Edits to a nanobody designed against FabZ

The target is the bacterial 3-hydroxyacyl-[acyl-carrier-protein] dehydratase FabZ.

Target sequence: MRFYLLDRVEEIQLNEWAKGIKCWSLSDDVFAEHFPGFPIVPGVLQIESMAQLMGILIEHSYKLSYPDAGKAYPLLSIVQKAKFREPIIPGDQCIVTAKLTSLDIMRATGTAEMHVEGKLKAQSDLSFTIMDGNQIPHNPFIQQRDEYYMALNVKNSIKNR

Starting nanobody, numbered sequentially along the chain: QVQLVESGGGSVQAGGSLRLSCVASGDISDIDFMGWFRQAPGKEREGVAALFRSSGRTYYADSVKGRFTVSLDNAKNTVYLQMNSLKPEDTALYYCAADTLDGLLLHGFEGLRYWGQGTQVTVSA

This is the structural model for those sequences.
């Protein structure tokens, strides 16, 4: 299926932090296998949700910091640390937050969290390799990603550019 | 490490009750997921009931909801499975399994590190 692990991007403070929302539904195919009778969000999907928000934060911060570089494609390279404190289940509204720790032309690092009803459920320390989009030839996934960002309202969520 | 020892299995007629126990020992401070699984002959192992120590939440397979209850005695480090209104379809080898929440959420049921040896439940018509 589509690998869209954010439902909204609420706010982006470039070079600092971002906030978004992710909700899983009981009808999502993953719960047929994870686990029958025990619908619990897999840790890898929680990490990927946090990584997608961080990637959005990095991409837009990169454009501000390196305006002469090509479009950035941040790729998750290392999960330095992941900790899950309580299960996340279908119907939970996850508040996803990302905080940028470092950014240079080749790499970025940051921390991310997921909260449900004010309680910390998951946290991760993430490292990204940044690829130059000018070196990526015709790619239909770039168009799908751009359509995804439009649905997330990313451009209108950026504060004080 | 962690050791899990099940007890309480046996034979019972349909409509009867059994209570399984799983005693956890060893380095259990980080254990969060504790669950019961079963495997009937010729079938794949399936989750039956589980609880999470961090949240207090419990979960049940649809086939056992309303009939089975999982509970935890923290003082004894013992997880119980109270099985009421037993049916012949409940006949299986029942396993206790456990892991940290990180282990469960990253590796799934197949990657759970700690398993008991199992206790047989047989329900006759």
């Amino acid at each position: 299926m589509r690998f869209y692990l954010l439902d909204r991007v609420e706010e982006i403070q470039l070079n600092e932090w971002a906030k978004g929302i992710k909700c899983w539904s009981l009808s999502d195919d993953v719960f047929a296998e994870h686990f029958p009778g025990f619908p619990i969000v897999p840790g890898v999907l929680q990490i990927e949700s946090m990584a997608q928000l961080m990637g959005i934060l990095i991409e837009h911060s990169y454009k501000l910091s390196y305006p002469d570089a090509g479009k950035a494609y941040p790729l998750l390279s290392i999960v330095q640390k992941a900790k899950f404190r309580e299960p996340i289940i279908p119907g939970d509204q996850c508040i996803v937050t990302a905080k940028l720790t470092s950014l240079d032309i080749m790499r970025a690092t940051g921390t991310a969290e997921m909260h449900v009803e004010g309680k910390l459920k998951a946290q991760s320390d993430l490292s990204f390799t940044i690829m130059d989009g000018n070196q990526i030839p015709h790619n239909p996934f770039i168009q799908q990603r751009d359509e995804y960002y439009m649905a997330l309202n990313v451009k209108n969520s950026i504060k004080n550019r | 490490q962690v050791q899990l020892v099940e007890s309480g299995g046996g034979s019972v007629q349909a409509g009867g009750s059994l209570r399984l126990s799983c005693v956890a020992s060893g380095d259990i401070s980080d254990i969060d997921f504790m669950g019961w699984f079963r495997q009937a002959p010729g079938k794949e192992r399936e989750g039956v009931a589980a609880l999470f120590r961090s949240s207090g939440r419990t979960y049940y397979a649809d086939s056992v909801k309303g009939r089975f209850t999982v509970s935890l005695d923290n003082a004894k480090n013992t997880v119980y499975l109270q099985m009421n209104s037993l049916k012949p379809e409940d006949t299986a080898l029942y396993y206790c399994a456990a892991d940290t929440l990180d282990g469960l959420l990253l590796h799934g049921f197949e990657g759970l590190r700690y398993w008991g040896q199992g206790t047989q439940v047989t329900v006759s018509a």

All structures and binding changes described here come from computer prediction, and none has been measured in the lab.

(1) S54Y with L105V ranks far lower than the starting design, which remains the reference. In that design, S54 in CDR2 hydrogen-bonds to the backbone of target R85. L105 in CDR3 lies against target F84 and forms a backbone-to-backbone hydrogen bond with target G43. The variant cannot be placed reliably on the target. Tyrosine may be too large for the serine's site, or valine too short to reach F84.

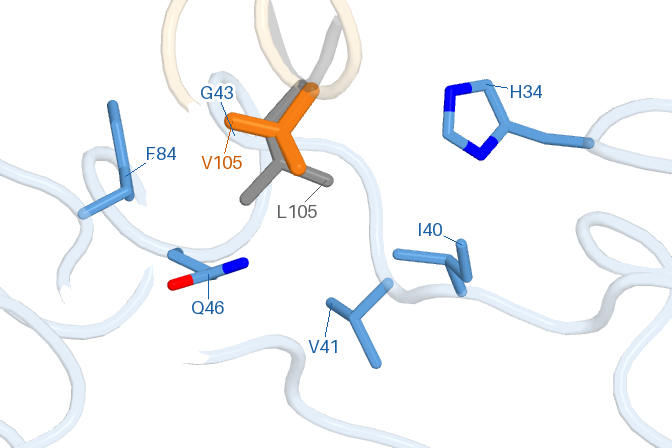
L105V is shown near target V41, G43 and F84, with the old side chain in gray, the new one in orange and target residues in blue. These views use one predicted model apiece and draw its polar contacts as dashes; the description keeps to bonds found in a majority of the models.

(2) L105I with L106M is predicted to weaken binding, and neither edit is kept. These neighboring CDR3 leucines both meet target G43 and F84 in the reference, but the variant's binding mode is uncertain. Isoleucine branches closer to the backbone and methionine is more flexible, so the result suggests that shape matters here as well as hydrophobicity.

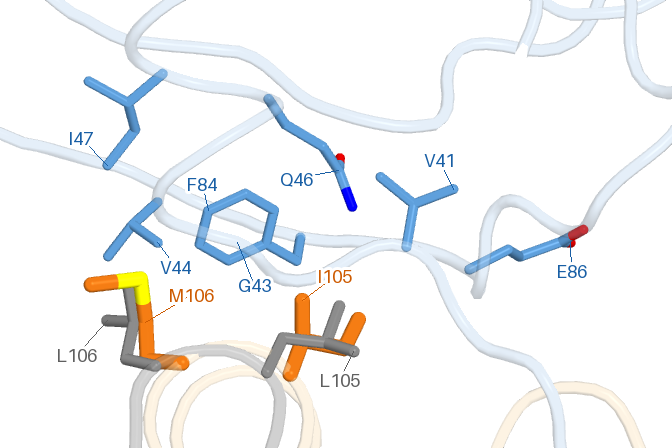
L105I and L106M are shown with target G43, V44, I47 and F84.

(3) Y59F with H107I comes out ahead in the prediction and becomes the reference. In CDR2, Y59 rests against target F38 and I40, and F59 extends this contact to P39 and I89. Removing the hydroxyl plausibly suits this nonpolar patch. Binder R57 also gains contact with target I89, while binder L101 loses contact with target P87. Position 107 in CDR3 has no consistent contact with the target before or after, although an indirect contribution remains possible.

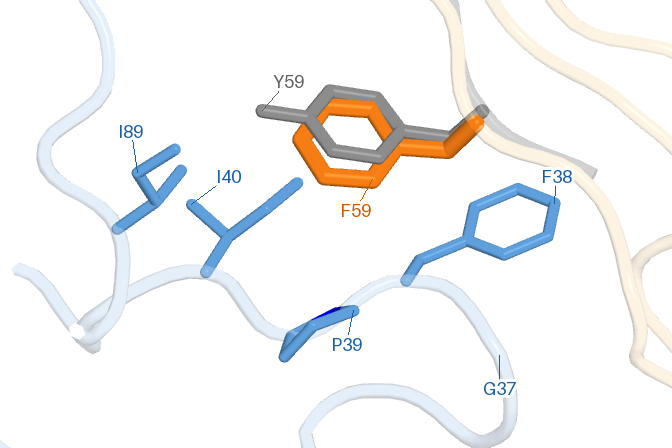
Y59F is shown with target F38, P39, I40 and I89.

(4) With F52R and F59Y, predicted binding is greatly reduced, and the reference stands. F52 in CDR2 normally covers target I40 and P87, and arginine would bring a charge to that nonpolar surface. F59Y restores the hydroxyl beside target F38 and I40. No dependable complex emerges. Because the starting design accommodates Y59, F52R is the likelier cause.

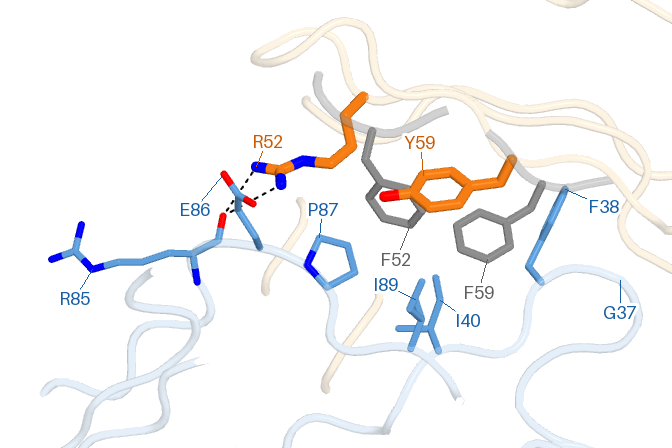
F52R and F59Y are shown with target F38, I40, P87 and I89.

(5) R57K with G108A falls far behind in the prediction and is dropped. In the reference, R57 in CDR2 leans on target I89, and G108 in CDR3 only grazes target F35. The variant's position on the target is unresolved, and these modest contacts do not explain so large a loss. One possibility is that the loop needs the backbone freedom of glycine at 108.

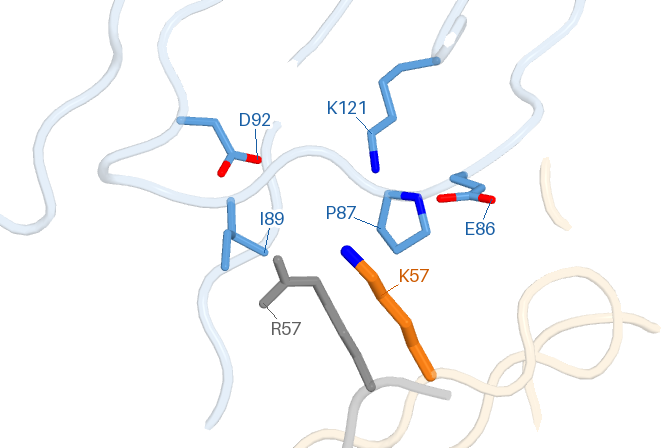
R57K is shown near target E86, P87 and I89.

(6) L101F with L106A ranks much lower, leaving the reference in place. L101 in CDR3 lies along target F84, R85 and E86, while L106 meets target G43 and F84. The prediction settles on no clear arrangement for the variant. A rigid ring at 101 could crowd the target, and alanine at 106 would remove most of a hydrophobic side chain beside F84.

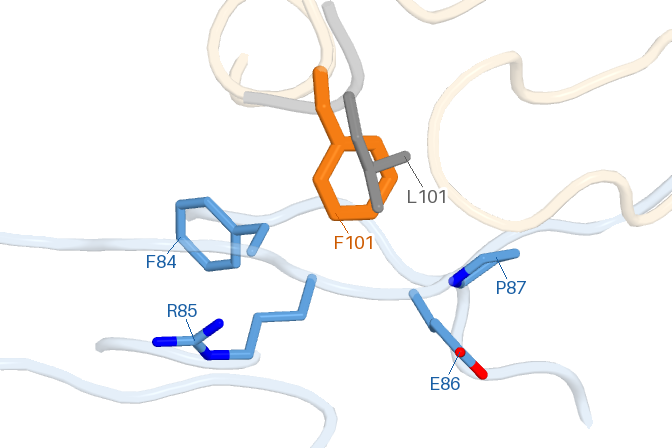
L101F is shown with target F84, R85, E86 and P87.

(7) R57G with L101F is predicted to weaken binding sharply and is also discarded. Glycine removes the side chain that touches target I89, and phenylalanine again replaces the leucine along target F84 to E86. The new contacts cannot be assigned reliably. Two large losses sharing L101F suggest that the ring fits poorly, though each includes another potentially harmful edit.

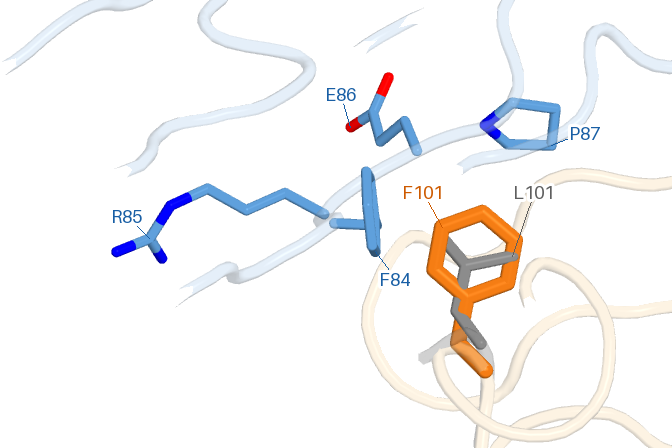
L101F is shown beside the target segment from F84 to P87.

(8) R57L with L104F improves predicted binding, and both edits join the reference. R57 contacts target I89, whereas L57 reaches both P87 and I89. In CDR3, L104 contacts target F35, and F104 adds I40. Binder L101 also regains target P87. An uncharged leucine and a broader aromatic ring both appear well matched to these hydrophobic surfaces, but their separate contributions are unknown.

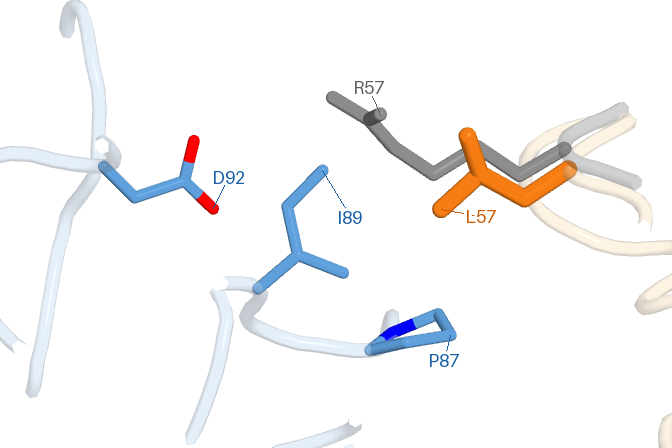
R57L is shown with target P87, I89 and D92.

(9) D102N with F104L comes out behind in the prediction, so the reference is retained. D102 in CDR3 lies against target K83 and F84, forming a salt bridge with K83 and a hydrogen bond to the F84 backbone. Neutral N102 keeps the F84 interactions and adds a hydrogen bond to the backbone of target A82, but loses K83. Binder L104 keeps target F35 and gives up I40. The added hydrogen bond apparently does not offset the combined losses.

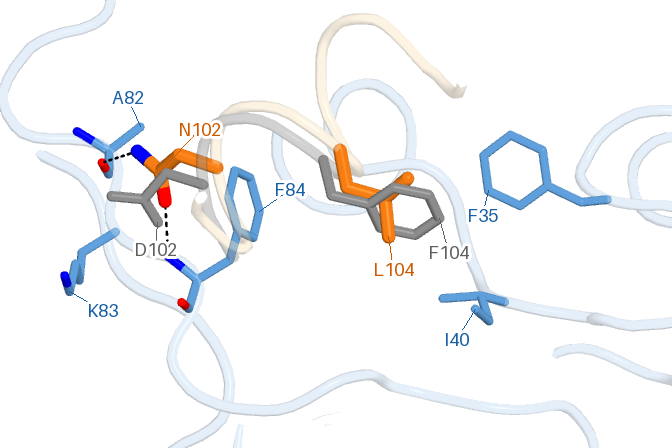
D102N and F104L are shown with target F35, I40, A82, K83 and F84.

(10) S55L with F109H ranks far lower and is not carried forward. In the reference, S55 in CDR2 only brushes target E86 and P87, while F109 in CDR3 sits against target F35 and F38. The variant has no well-defined placement. Histidine is a more polar partner for those aromatic rings, and leucine may be too bulky at 55, so either edit could be responsible.

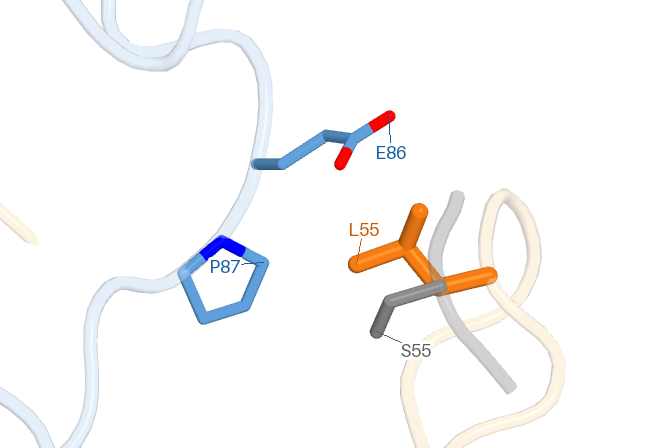
S55L is shown beside target E86 and P87.

(11) For F52A with D102N, predicted binding drops steeply, and the reference holds. Alanine removes the ring covering target I40 and P87, and asparagine removes the charge that pairs with target K83. The resulting complex is too uncertain to interpret. N102 still engages the target in variant 9, where the loss is smaller, which points toward F52A as the more disruptive edit.

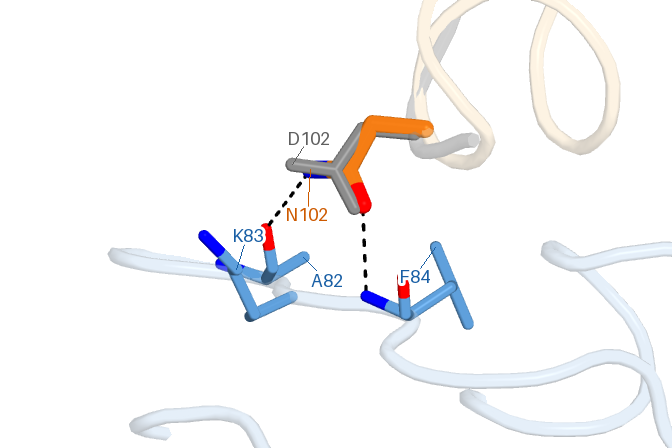
D102N is shown with target A82, K83 and F84.

(12) S55M with F59T comes out far behind in the prediction and is set aside. Methionine places a long side chain where serine lightly meets target E86 and P87. Threonine, small and polar, is unlikely to cover target F38, P39 and I40 as the binder's F59 does. Both explanations are tentative, since the variant's orientation on the target is unclear.

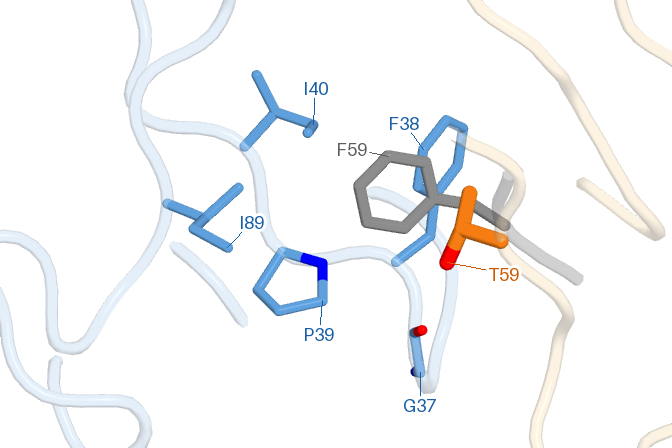
F59T is shown with target F38, P39, I40 and I89.

(13) L57F with G108R greatly reduces predicted binding, and neither edit is adopted. Phenylalanine enlarges the side chain that sits against target P87 and I89, while arginine adds bulk and charge near target F35. No trustworthy complex is obtained. Together with variant 5, this suggests that 108 is best left as glycine, although both variants also alter position 57.

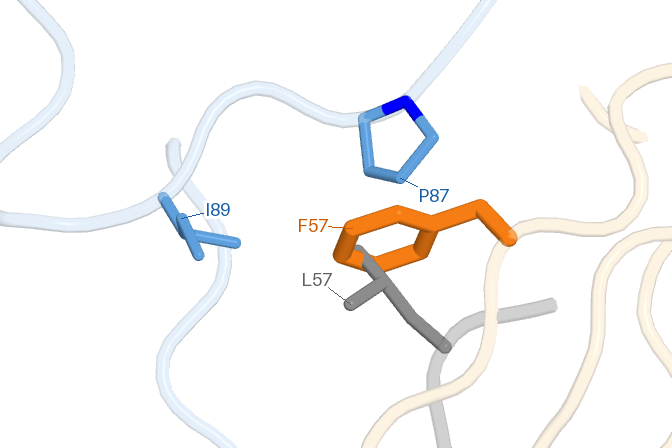
L57F is shown with target P87 and I89.

(14) S54G with F59Y ranks lower than the reference and is not kept. S54, which in this reference only skims target R85, E86 and P87, becomes a glycine without lasting target contact. Y59 touches target F38, P39 and I40, just as F59 does. The contacts therefore explain little of the decline. A cost of placing the hydroxyl near nonpolar residues is possible, as is a looser CDR2 loop.

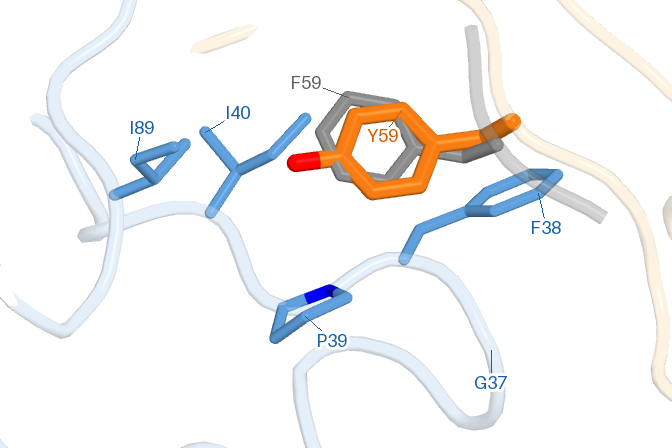
F59Y is shown with target G37, F38, P39, I40 and I89.

(15) F52K with F104Y is predicted to weaken binding severely, so the reference stays. Both original rings contact target I40, with F52 also meeting target P87 and F104 meeting target F35. The edits bring a charge and a hydroxyl to this hydrophobic area, and the variant cannot be positioned with confidence. Arginine, alanine and lysine at 52 all accompany large losses, consistent with a need for a large nonpolar side chain there.

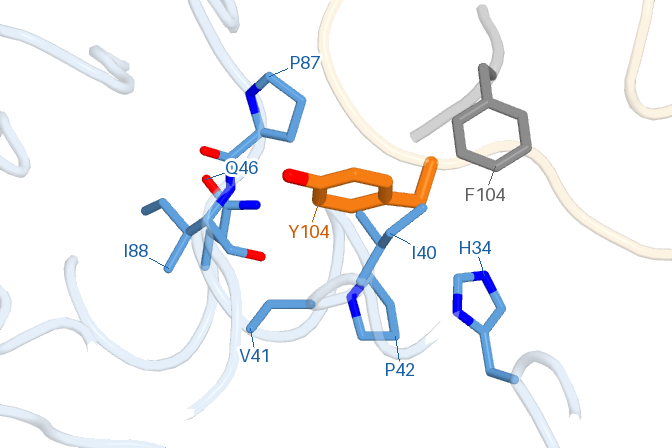
F104Y is shown near target I40, V41, P42 and P87, with the variant laid onto the earlier design's pose.

(16) L57M with F59L ranks much lower, and both edits are dropped. M57 preserves the leucine's contacts with target P87 and I89. L59 keeps target F38 and I40 but no longer reaches P39. A flat ring may cover this patch better than leucine can, and methionine may fit less snugly at 57, but the small change in contacts does not fully account for the size of the loss.

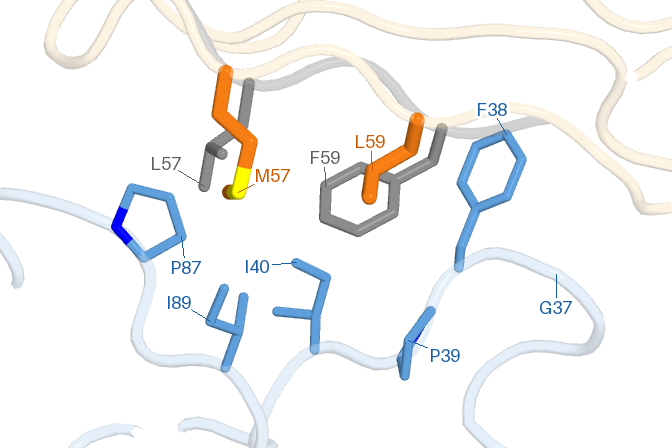
L57M and F59L are shown with target F38, P39, I40, P87 and I89.

(17) With F59Y and D102E, predicted binding is strongly reduced, and the reference is unchanged. Y59 retains target F38, P39 and I40. E102 still touches target F84 but loses both the hydrogen bond to its backbone and the salt bridge with target K83. Glutamate has the same charge as aspartate, so its extra carbon probably moves the carboxylate out of position. F59Y may also contribute.

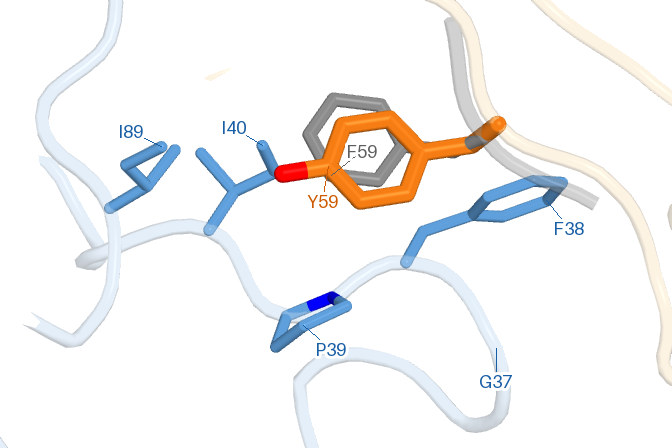
F59Y is shown beside target F38, P39 and I40.

The best design overall is variant 8, which carries R57L, Y59F, L104F and H107I. It ranks far higher than the starting design, and its modelled interface is of moderate confidence.

Final sequence: QVQLVESGGGSVQAGGSLRLSCVASGDISDIDFMGWFRQAPGKEREGVAALFRSSGLTFYADSVKGRFTVSLDNAKNTVYLQMNSLKPEDTALYYCAADTLDGFLLIGFEGLRYWGQGTQVTVSA

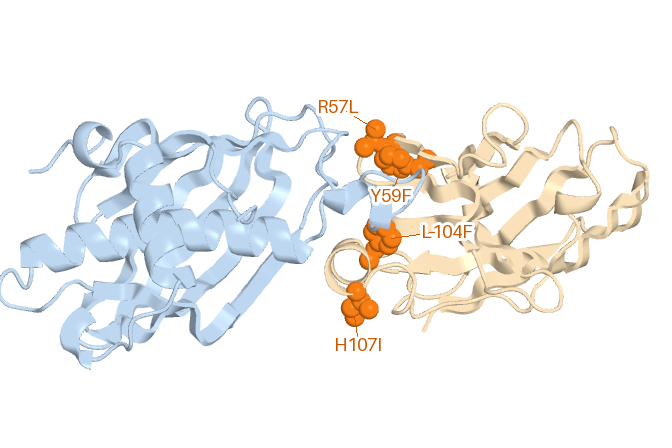
The final complex is shown with the target in pale blue, the binder in pale orange and the side chains that differ from the start as orange spheres.

The predictions favor a binder that covers the hydrophobic target loop residues F35, F38, P39, I40, P87 and I89 with closely fitted nonpolar side chains. Phenylalanines at binder positions 52, 59, 104 and 109 and leucine at 57 provide this cover, with A50 also against target F38. Around target F84, the predictions favor leucines at binder positions 101, 105 and 106, with the backbone of 105 hydrogen-bonded to target G43. The main polar anchor is binder D102, whose charge and length appear suited to engaging both target K83 and the F84 backbone.

The predictions disfavor charge or truncation at binder position 52, polar or smaller replacements for the interface phenylalanines, reshaping of the CDR3 leucines, and a neutral or longer residue at 102. They also favor keeping S54, S55 and G108 over the replacements tried. Since every variant combines two edits, these preferences for individual positions remain inferences.